# Mutations in a nanobody against a Bacillales HEPN domain protein

The site on this HEPN domain-containing protein from Bacillales poses a problem of mixed chemistry. Its largely helical surface presents valine, isoleucine and leucine among acidic, basic and neutral polar side chains, so a binder must cover hydrocarbon while accommodating groups that need water or a polar partner.

Target sequence: MKYEAKDIYNTANSFLAASNALNQKLSETNDVGTYIAPIITNAAFSIELYLKCIYLIENKKPAPNIHQLDKLYKGLSDESKAVIEVIYNVLIIQSGTDMAMKEKVPETNLDLDSVLKGMSSAFINWRYSFEKRFTGFAGSGPLINALKSRIKILEPGWEH

Starting nanobody (VHH): QVQLQESGGGLVQAGGSLRLSCAASGRTSSILATGWFRQAPGKEREFVAAVIFGNGKTYNADSVKGRFTISRDNAKNTVSLQMNSLKPEDTAVYYCAAIADTDDDTYIFDYWGQGTQVTVSS

Computed backbone of the complex, before any changes:
Amino acid sequence: MKYEAKDIYNTANSFLAASNALNQKLSETNDVGTYIAPIITNAAFSIELYLKCIYLIENKKPAPNIHQLDKLYKGLSDESKAVIEVIYNVLIIQSGTDMAMKEKVPETNLDLDSVLKGMSSAFINWRYSFEKRFTGFAGSGPLINALKSRIKILEPGWEH
Amino acid sequence: QVQLQESGGGLVQAGGSLRLSCAASGRTSSILATGWFRQAPGKEREFVAAVIFGNGKTYNADSVKGRFTISRDNAKNTVSLQMNSLKPEDTAVYYCAAIADTDDDTYIFDYWGQGTQVTVSS
């Protein structure tokens, strides 16, 4: 069976849409206990798929079958890593997330590597503290948008 | 809208130095990041360096680390690329590019200059 990068991209978009729909439901109900875990898990899986999509586009072969987002990211080309990191940091600054989190938790680290590692724990909850997962989730929106922006550069003809 | 113009390209011997400049005009206050890309004949365009305006952090491709330095001059609305220890492999057209804050919510390198030729002879 051949994996096509566009199929991976469409699947990533589906899991992002699922996470967003659940986040809307959380906003309406305030039922954190019901919704937060699947919100984080679906967001993390969308990120995994976006990373694997970029890898396939650039390497013409499937990414490694792993869930560690930081390792998938390190496997991307130097150009992709540099461009994603630039866009991610622009978005973190524009959103004000870094300032808001540092007021509450001064040791907050929204460096891209820390967010990737924090979001990796969404599949393996039993290994990471809730604090790391929560901090990683705060950076997930900017990360997702940076990944999608890189895919738009690589495949401008896809519907975005 | 933002316009970018590169300058400072030319012919230089291996081991030499050049300084490229990227002058921005138009709605320059909307610029969030400026970067340099390069394209050699028959090759894909590749990232060289970038600076983020909000925090001053810089990024360099591994192929140019330790040799190229990107810097920003707010007063002149310019971003410069200092290129030292040049090699024939650095021969390319160098493009300045920018990410700007726009109403379309797309934060990518959408603004490009026309390019400046750098040729490194052996």
């Amino acid at each position: 069976m051949k994996y096509e990068a566009k199929d991976i991209y469409n699947t990533a978009n589906s899991f992002l849409a699922a996470s967003n729909a659940l986040n809307q439901k959380l906003s309406e109900t305030n039922d954190v206990g019901t919704y937060i875990a699947p919100i984080i898990t679906n967001a993390a899986f969308s990120i995994e798929l976006y990373l694997k999509c970029i890898y396939l586009i650039e390497n013409k072969k499937p990414a490694p079958n792993i869930h560690q987002l930081d390792k998938l990211y390190k496997g991307l080309s130097d150009e992709s890593k540099a461009v994603i990191e630039v866009i991610y940091n622009v978005l973190i600054i524009q959103s004000g997330t870094d300032m808001a989190m540092k007021e509450k938790v001064p040791e907050t680290n929204l460096d891209l590597d820390s967010v990737l590692k924090g979001m990796s724990s969404a599949f393996i909850n039993w290994r990471y503290s809730f604090e790391k997962r929560f901090t990683g989730f705060a950076g997930s929106g900017p990360l997702i948008n940076a990944l999608k922006s890189r895919i738009k550069i690589l495949e401008p003809g896809w519907e975005h | 809208q933002v316009q970018l113009q590169e300058s400072g390209g030319g012919l230089v011997q291996a081991g030499g130095s050049l300084r490229l400049s990227c002058a921005a005009s138009g709605r320059t206050s909307s610029i969030l990041a400026t970067g340099w890309f390069r394209q050699a004949p028959g090759k894909e365009r590749e990232f060289v360096a970038a600076v983020i305006f909000g925090n001053g952090k810089t990024y360099n491709a591994d192929s140019v680390k330790g040799r190229f330095t990107i810097s920003r001059d707010n007063a002149k609305n310019t971003v410069s690329l200092q290129m030292n220890s040049l090699k024939p492999e650095d021969t390319a057209v160098y493009y300045c590019a920018a990410i700007a804050d726009t109403d379309d919510d797309t934060y990518i390198f959408d603004y490009w200059g026309q390019g400046t030729q750098v040729t490194v002879s052996s």

All structures and binding changes described here come from computational prediction, with no laboratory measurement. Numbering is sequential along each chain, and residues belong to the nanobody unless labelled as the target's. Each mutant is made from and compared with the reference, the best design so far, which is initially the starting nanobody.

(1) I52→L in CDR2 is predicted to leave binding about the same. Isoleucine rests against target V86 and V90, whereas leucine meets target N89. The position appears to accept either branched hydrocarbon, and the reference keeps I52.

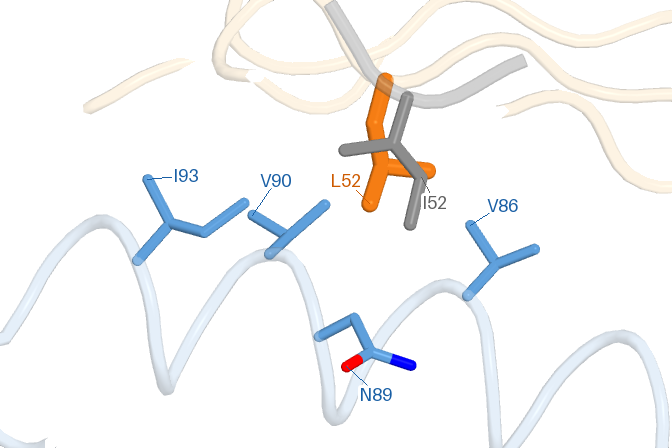
I52→L beside target V86, N89, V90 and I93, with the old side chain in gray, the new one in orange and target residues in blue. Throughout, dashed lines are the polar contacts of just the one model drawn; the text goes by what most predictions agree on, which may be fewer bonds.

(2) I52→M is predicted to impair binding and is not kept. The mutant cannot be placed reliably on the target, so its contacts are unknown. Flexible, unbranched methionine may fit target V86 and V90 less well than isoleucine does.

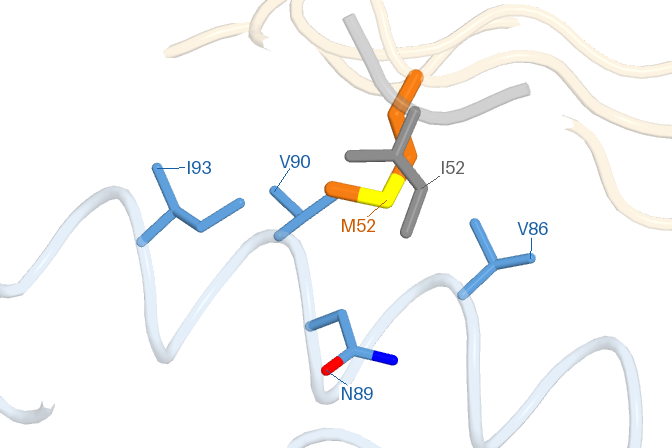
I52→M with target V86, N89, V90 and I93.

(3) A33→R in CDR1, together with Y59→K in CDR2, is expected to give a far weaker binder, and the pair is dropped. In the reference, A33 grazes target V86 and V90, while Y59 lies against target E85 and V86 and hydrogen-bonds to target N89. No dependable binding geometry emerges for the mutant. A bulky, charged arginine beside two valines is a plausible cause, but this comparison cannot separate the mutations.

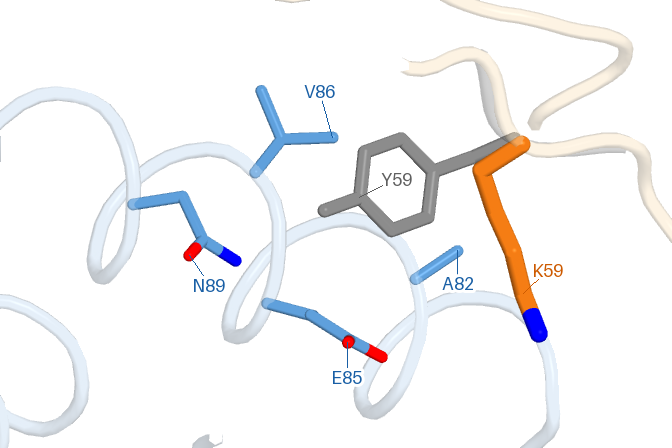
Y59→K, laid onto the earlier design's pose, with target A82, E85, V86 and N89.

(4) I108→T in CDR3 is predicted to improve binding. Both side chains contact target S149, but the mutant gains a salt bridge between D110 and target K152. A smaller residue may let the loop settle more favorably against the helix. This mutant becomes the reference.

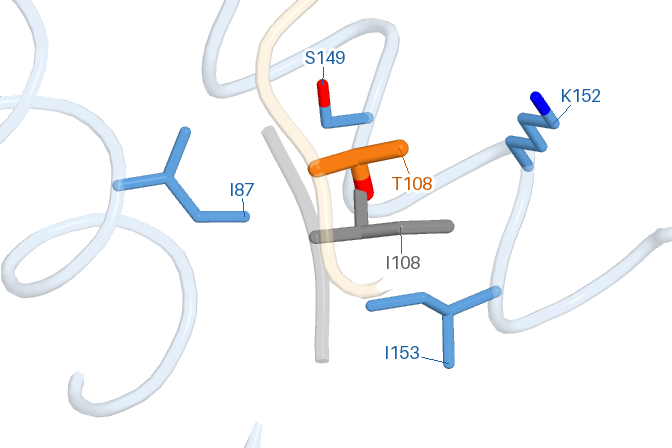
I108→T with target I87, S149, K152 and I153.

(5) F109→I in CDR3 is predicted to diminish binding. Phenylalanine contacts target I87, and isoleucine keeps that contact while also reaching target I153, so the contacts do not explain the loss. F109 stays.

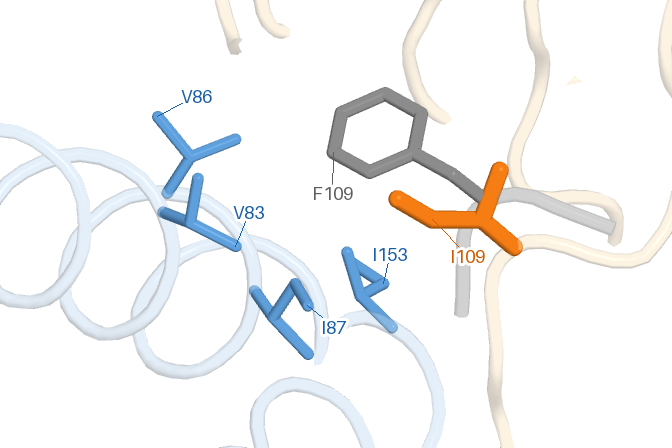
F109→I with target V83, V86, I87 and I153.

(6) Combining A50→S in CDR2 with D105→E in CDR3 is predicted to be harmful. Residue 50 sits against target V86 before and after, while residue 105 has no lasting target contact in either form. Placing a hydroxyl against valine may be costly, although an effect of E105 on the loop cannot be excluded. Neither mutation is kept.

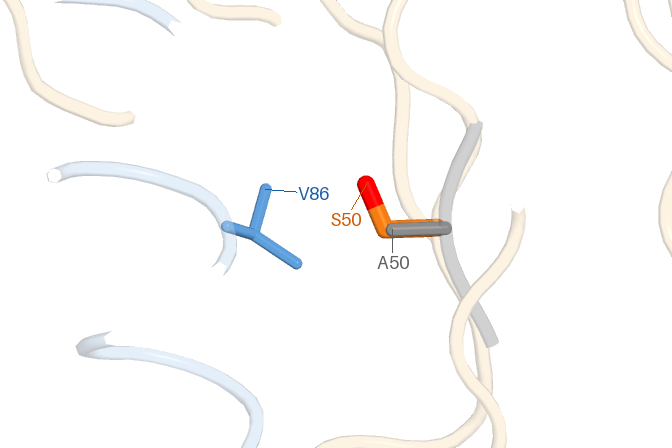
A50→S with target V86.

(7) D101→E in CDR3 makes little predicted difference to binding. Either carboxylate hydrogen-bonds to target Q94, which suggests that this interaction tolerates an extra methylene group. The reference retains D101.

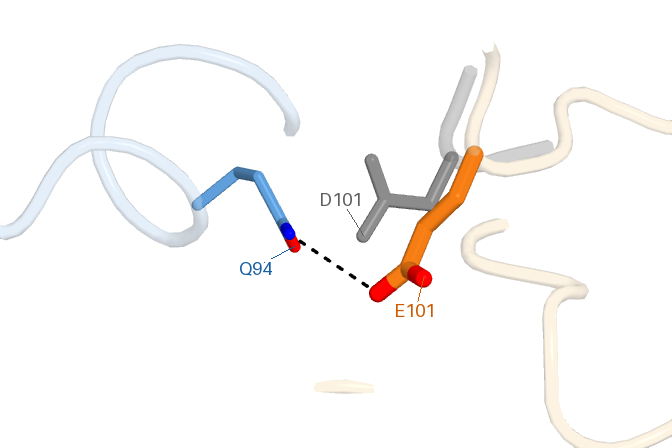
D101→E with target Q94.

(8) With A33→L, the nanobody is expected to be a weaker binder. Alanine only brushes target V90, whereas leucine presses against target V86 and V90, and I99 loses its own contact with target V90. The larger side chain may crowd a neighbor, offsetting the added hydrophobic surface. A33 stays.

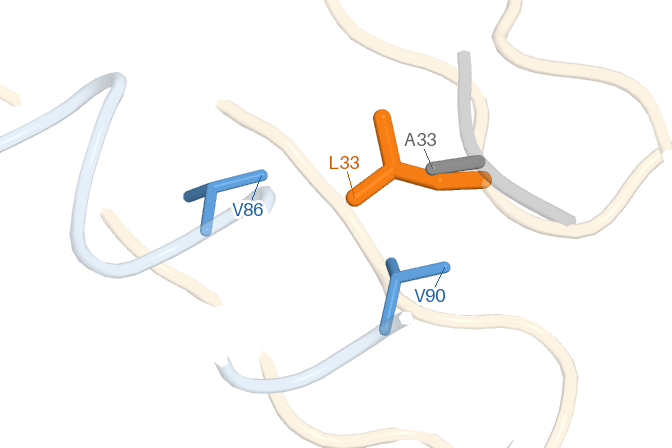
A33→L with target V86 and V90.

(9) T108→S is predicted to be harmless, with no clear benefit. Serine hydrogen-bonds to target S149, which threonine simply rests against, and T106 gains contact with target N145. Threonine's methyl group thus appears dispensable, but the reference is unchanged.

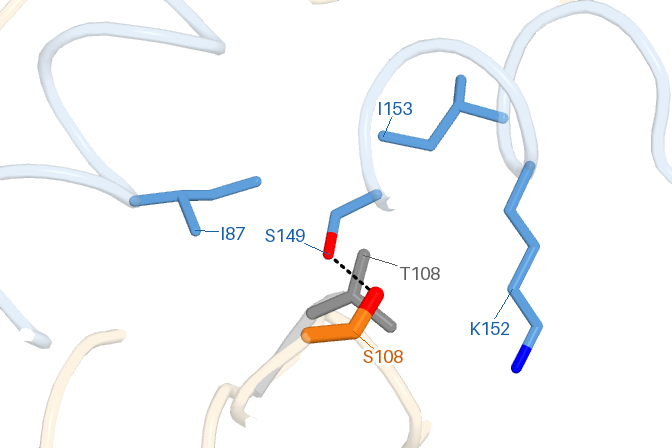
T108→S with target I87, S149, K152 and I153.

(10) Y59→K, now paired with D105→P, is predicted to boost binding, and both are carried forward. Lysine gives up the hydrogen bond to target N89, keeps contact with target E85 and V86, reaches target A82 and forms a salt bridge with target E85. Its hydrocarbon stem and charged tip plausibly suit this mixed patch. P105, like the aspartate, makes no persistent target contact but could stiffen CDR3, so the credit cannot be divided here. Elsewhere, I99 loses contact with target I87. The result points toward A33→R as the likelier problem in mutant 3.

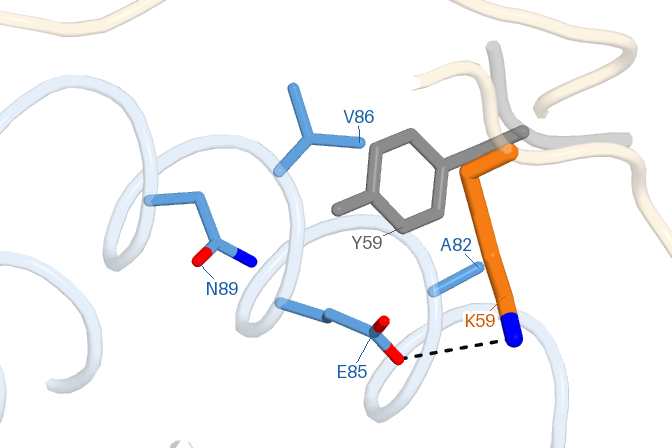
Y59→K with target A82, E85, V86 and N89.

(11) T106→I in CDR3 is expected to yield a stronger binder. Threonine only skims target S149 and K152, whereas isoleucine lies across target N145, K148, S149 and K152. These residues are polar, but the lysines have long hydrocarbon stems that may favor a nonpolar partner. Y107 also gains contact with target V90, and T108 with target I153, while I99 leaves target V90. This mutant becomes the reference.

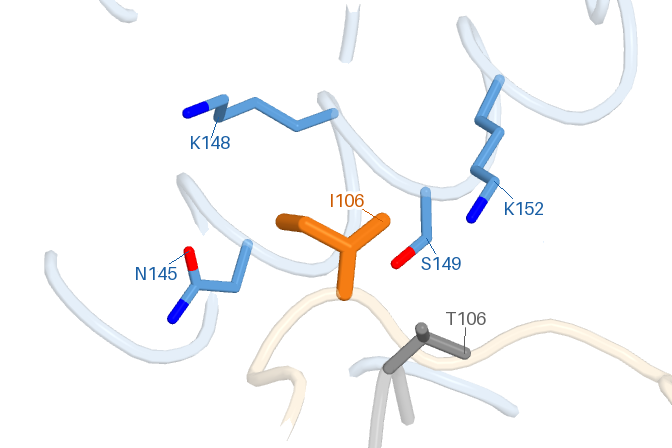
T106→I with target N145, K148, S149 and K152.

(12) T108→V leaves predicted binding essentially level, and T108 is retained. These similarly shaped residues both contact target K152 and I153. Taken with the serine and isoleucine results, this suggests that modest size matters more here than a hydroxyl.

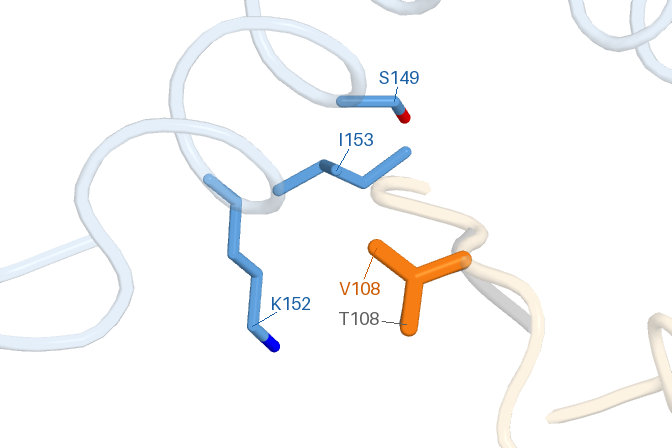
T108→V with target S149, K152 and I153.

(13) I106→A with F109→H is predicted to impair binding severely. In the reference, I106 covers target N145, K148, S149 and K152, and F109 lightly touches target V86. The mutant's placement is too uncertain to assign contacts. Lost packing at 106, a more polar ring at 109, or both could be responsible, and neither mutation is kept.

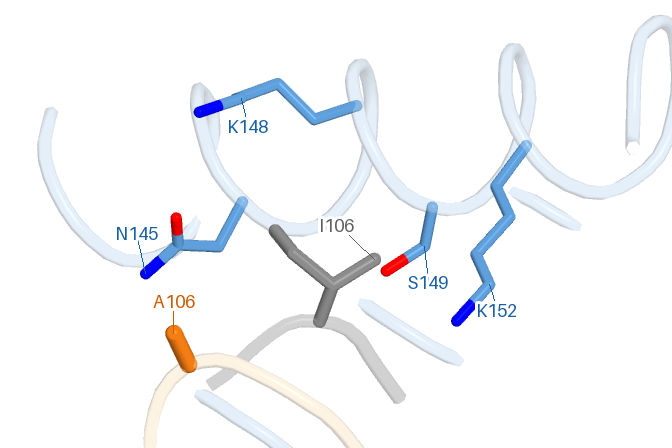
I106→A, laid onto the earlier design's pose, with target N145, K148, S149 and K152.

(14) Y107→I in CDR3 is predicted to be neutral. Isoleucine trades contact with target Q94 for target I87 while still covering target V90 and L91, and the backbone hydrogen bond to target S149 persists. Hydrophobic bulk therefore seems sufficient without an aromatic ring. The reference keeps Y107.

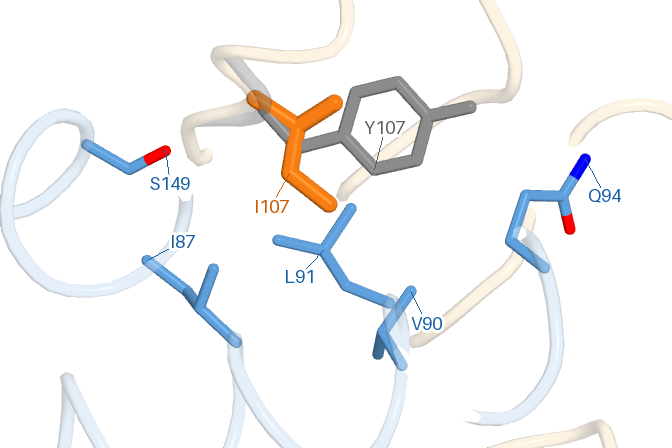
Y107→I with target I87, V90, L91, Q94 and S149.

(15) The CDR2 mutant N55→Y is expected to bind about as well as the reference. Both residues contact target I93, while Y107 loses contact with target Q94. The larger ring finds no additional partner, and N55 stays.

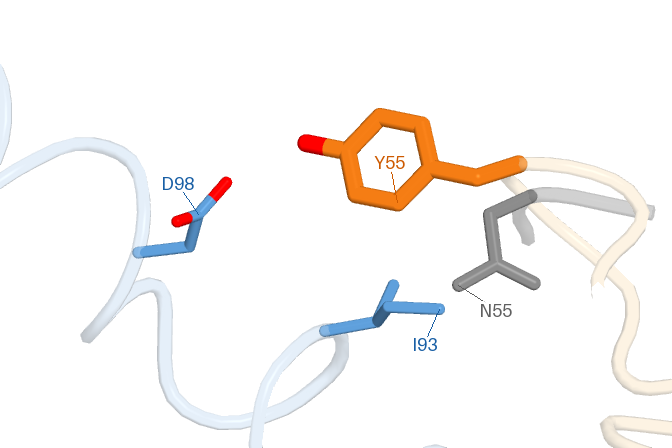
N55→Y with target I93 and D98.

(16) The reversion K59→Y is predicted to diminish binding. Tyrosine recovers the hydrogen bond to target N89 but loses the salt bridge with target E85 and the contact with target A82. CDR3 contacts also change: the P105 backbone and T108 gain hydrogen bonds to target N145 and S149, respectively, I106 leaves target N145 and K152, and I99 replaces Y107 against target V90. Because P105 is present in both designs, this comparison isolates a benefit of K59, which is retained.

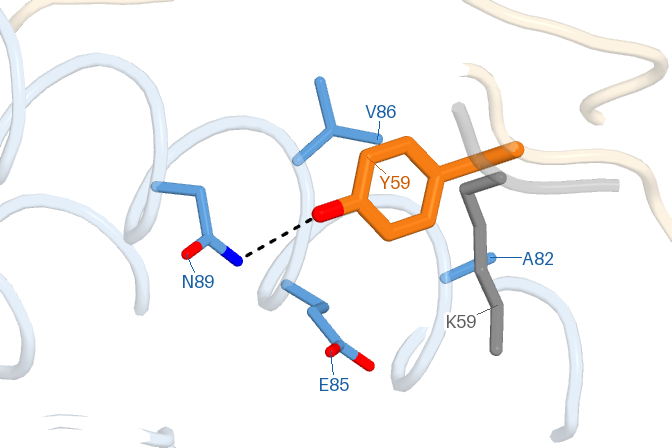
K59→Y with target A82, E85, V86 and N89.

(17) D101→N together with Y107→D is predicted to be harmful. N101 preserves the hydrogen bond to target Q94. D107, however, only grazes target I87, L91, Q94 and S149, without tyrosine's packing or backbone hydrogen bond. I52 loses contact with target N89, and I106 with target N145 and K152, although T108 gains a hydrogen bond to target S149 and D110 a salt bridge with target K152. A short carboxylate on a hydrophobic patch is the likelier cause, though it is not tested alone. The reference stands.

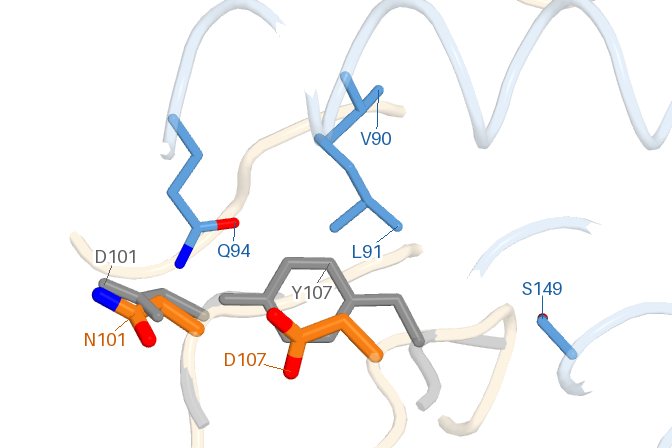
Y107→D and D101→N with target V90, L91, Q94 and S149.

(18) K57→R in CDR2, combined with I106→Q, is expected to make a weaker binder. Arginine forms a salt bridge with target D111, where lysine only brushes target N89 and D111. Glutamine replaces isoleucine's broad packing with a hydrogen bond to target K152. Y107 and T108 lose contact with target V90 and I153, respectively, while I99 reaches target V90 and F109 target V86. The new polar interactions may not repay the lost packing, although neither mutation is isolated. The pair is not kept.

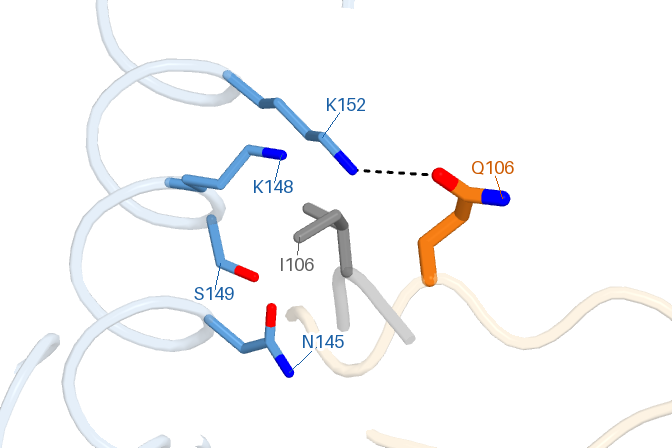
I106→Q with target N145, K148, S149 and K152.

The best design overall is mutant 11, which carries Y59→K, D105→P, T106→I and I108→T. It is predicted to bind far better than the starting nanobody, and its interface is modelled with confidence.

Final sequence: QVQLQESGGGLVQAGGSLRLSCAASGRTSSILATGWFRQAPGKEREFVAAVIFGNGKTKNADSVKGRFTISRDNAKNTVSLQMNSLKPEDTAVYYCAAIADTDDPIYTFDYWGQGTQVTVSS

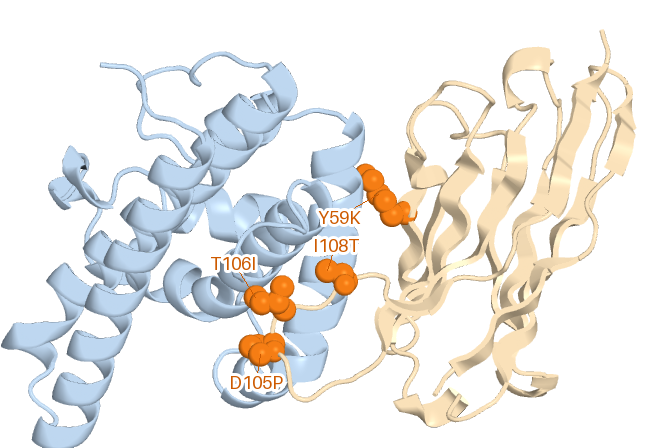
The whole final complex, with the target in pale blue, the nanobody in pale orange and side chains that differ from the start as orange spheres.

The predictions favor a binder that covers the target's hydrophobic stretch of V83, V86, V90 and L91 with nonpolar surface, supplied here by L32, F47, A50, I52 and Y107. Polar links accompany this packing: salt bridges from K59 to target E85 and from D104 to target K152, a hydrogen bond from D101 to target Q94, and backbone hydrogen bonds from F47 to target E79 and from Y107 to target S149.

The clearest preferences are lysine at 59, isoleucine at 106 and a small residue such as threonine, serine or valine at 108. The predictions also favor alanine at 33, a branched hydrocarbon at 52, a sizeable hydrophobic side chain at 107 and phenylalanine at 109, while 55 and 101 allow some variation. They argue against bulk at 33, methionine at 52 and isoleucine at 109. On the weaker evidence of paired mutations, they also disfavor shrinking residue 106 or making 50, 106, 107 or 109 more polar.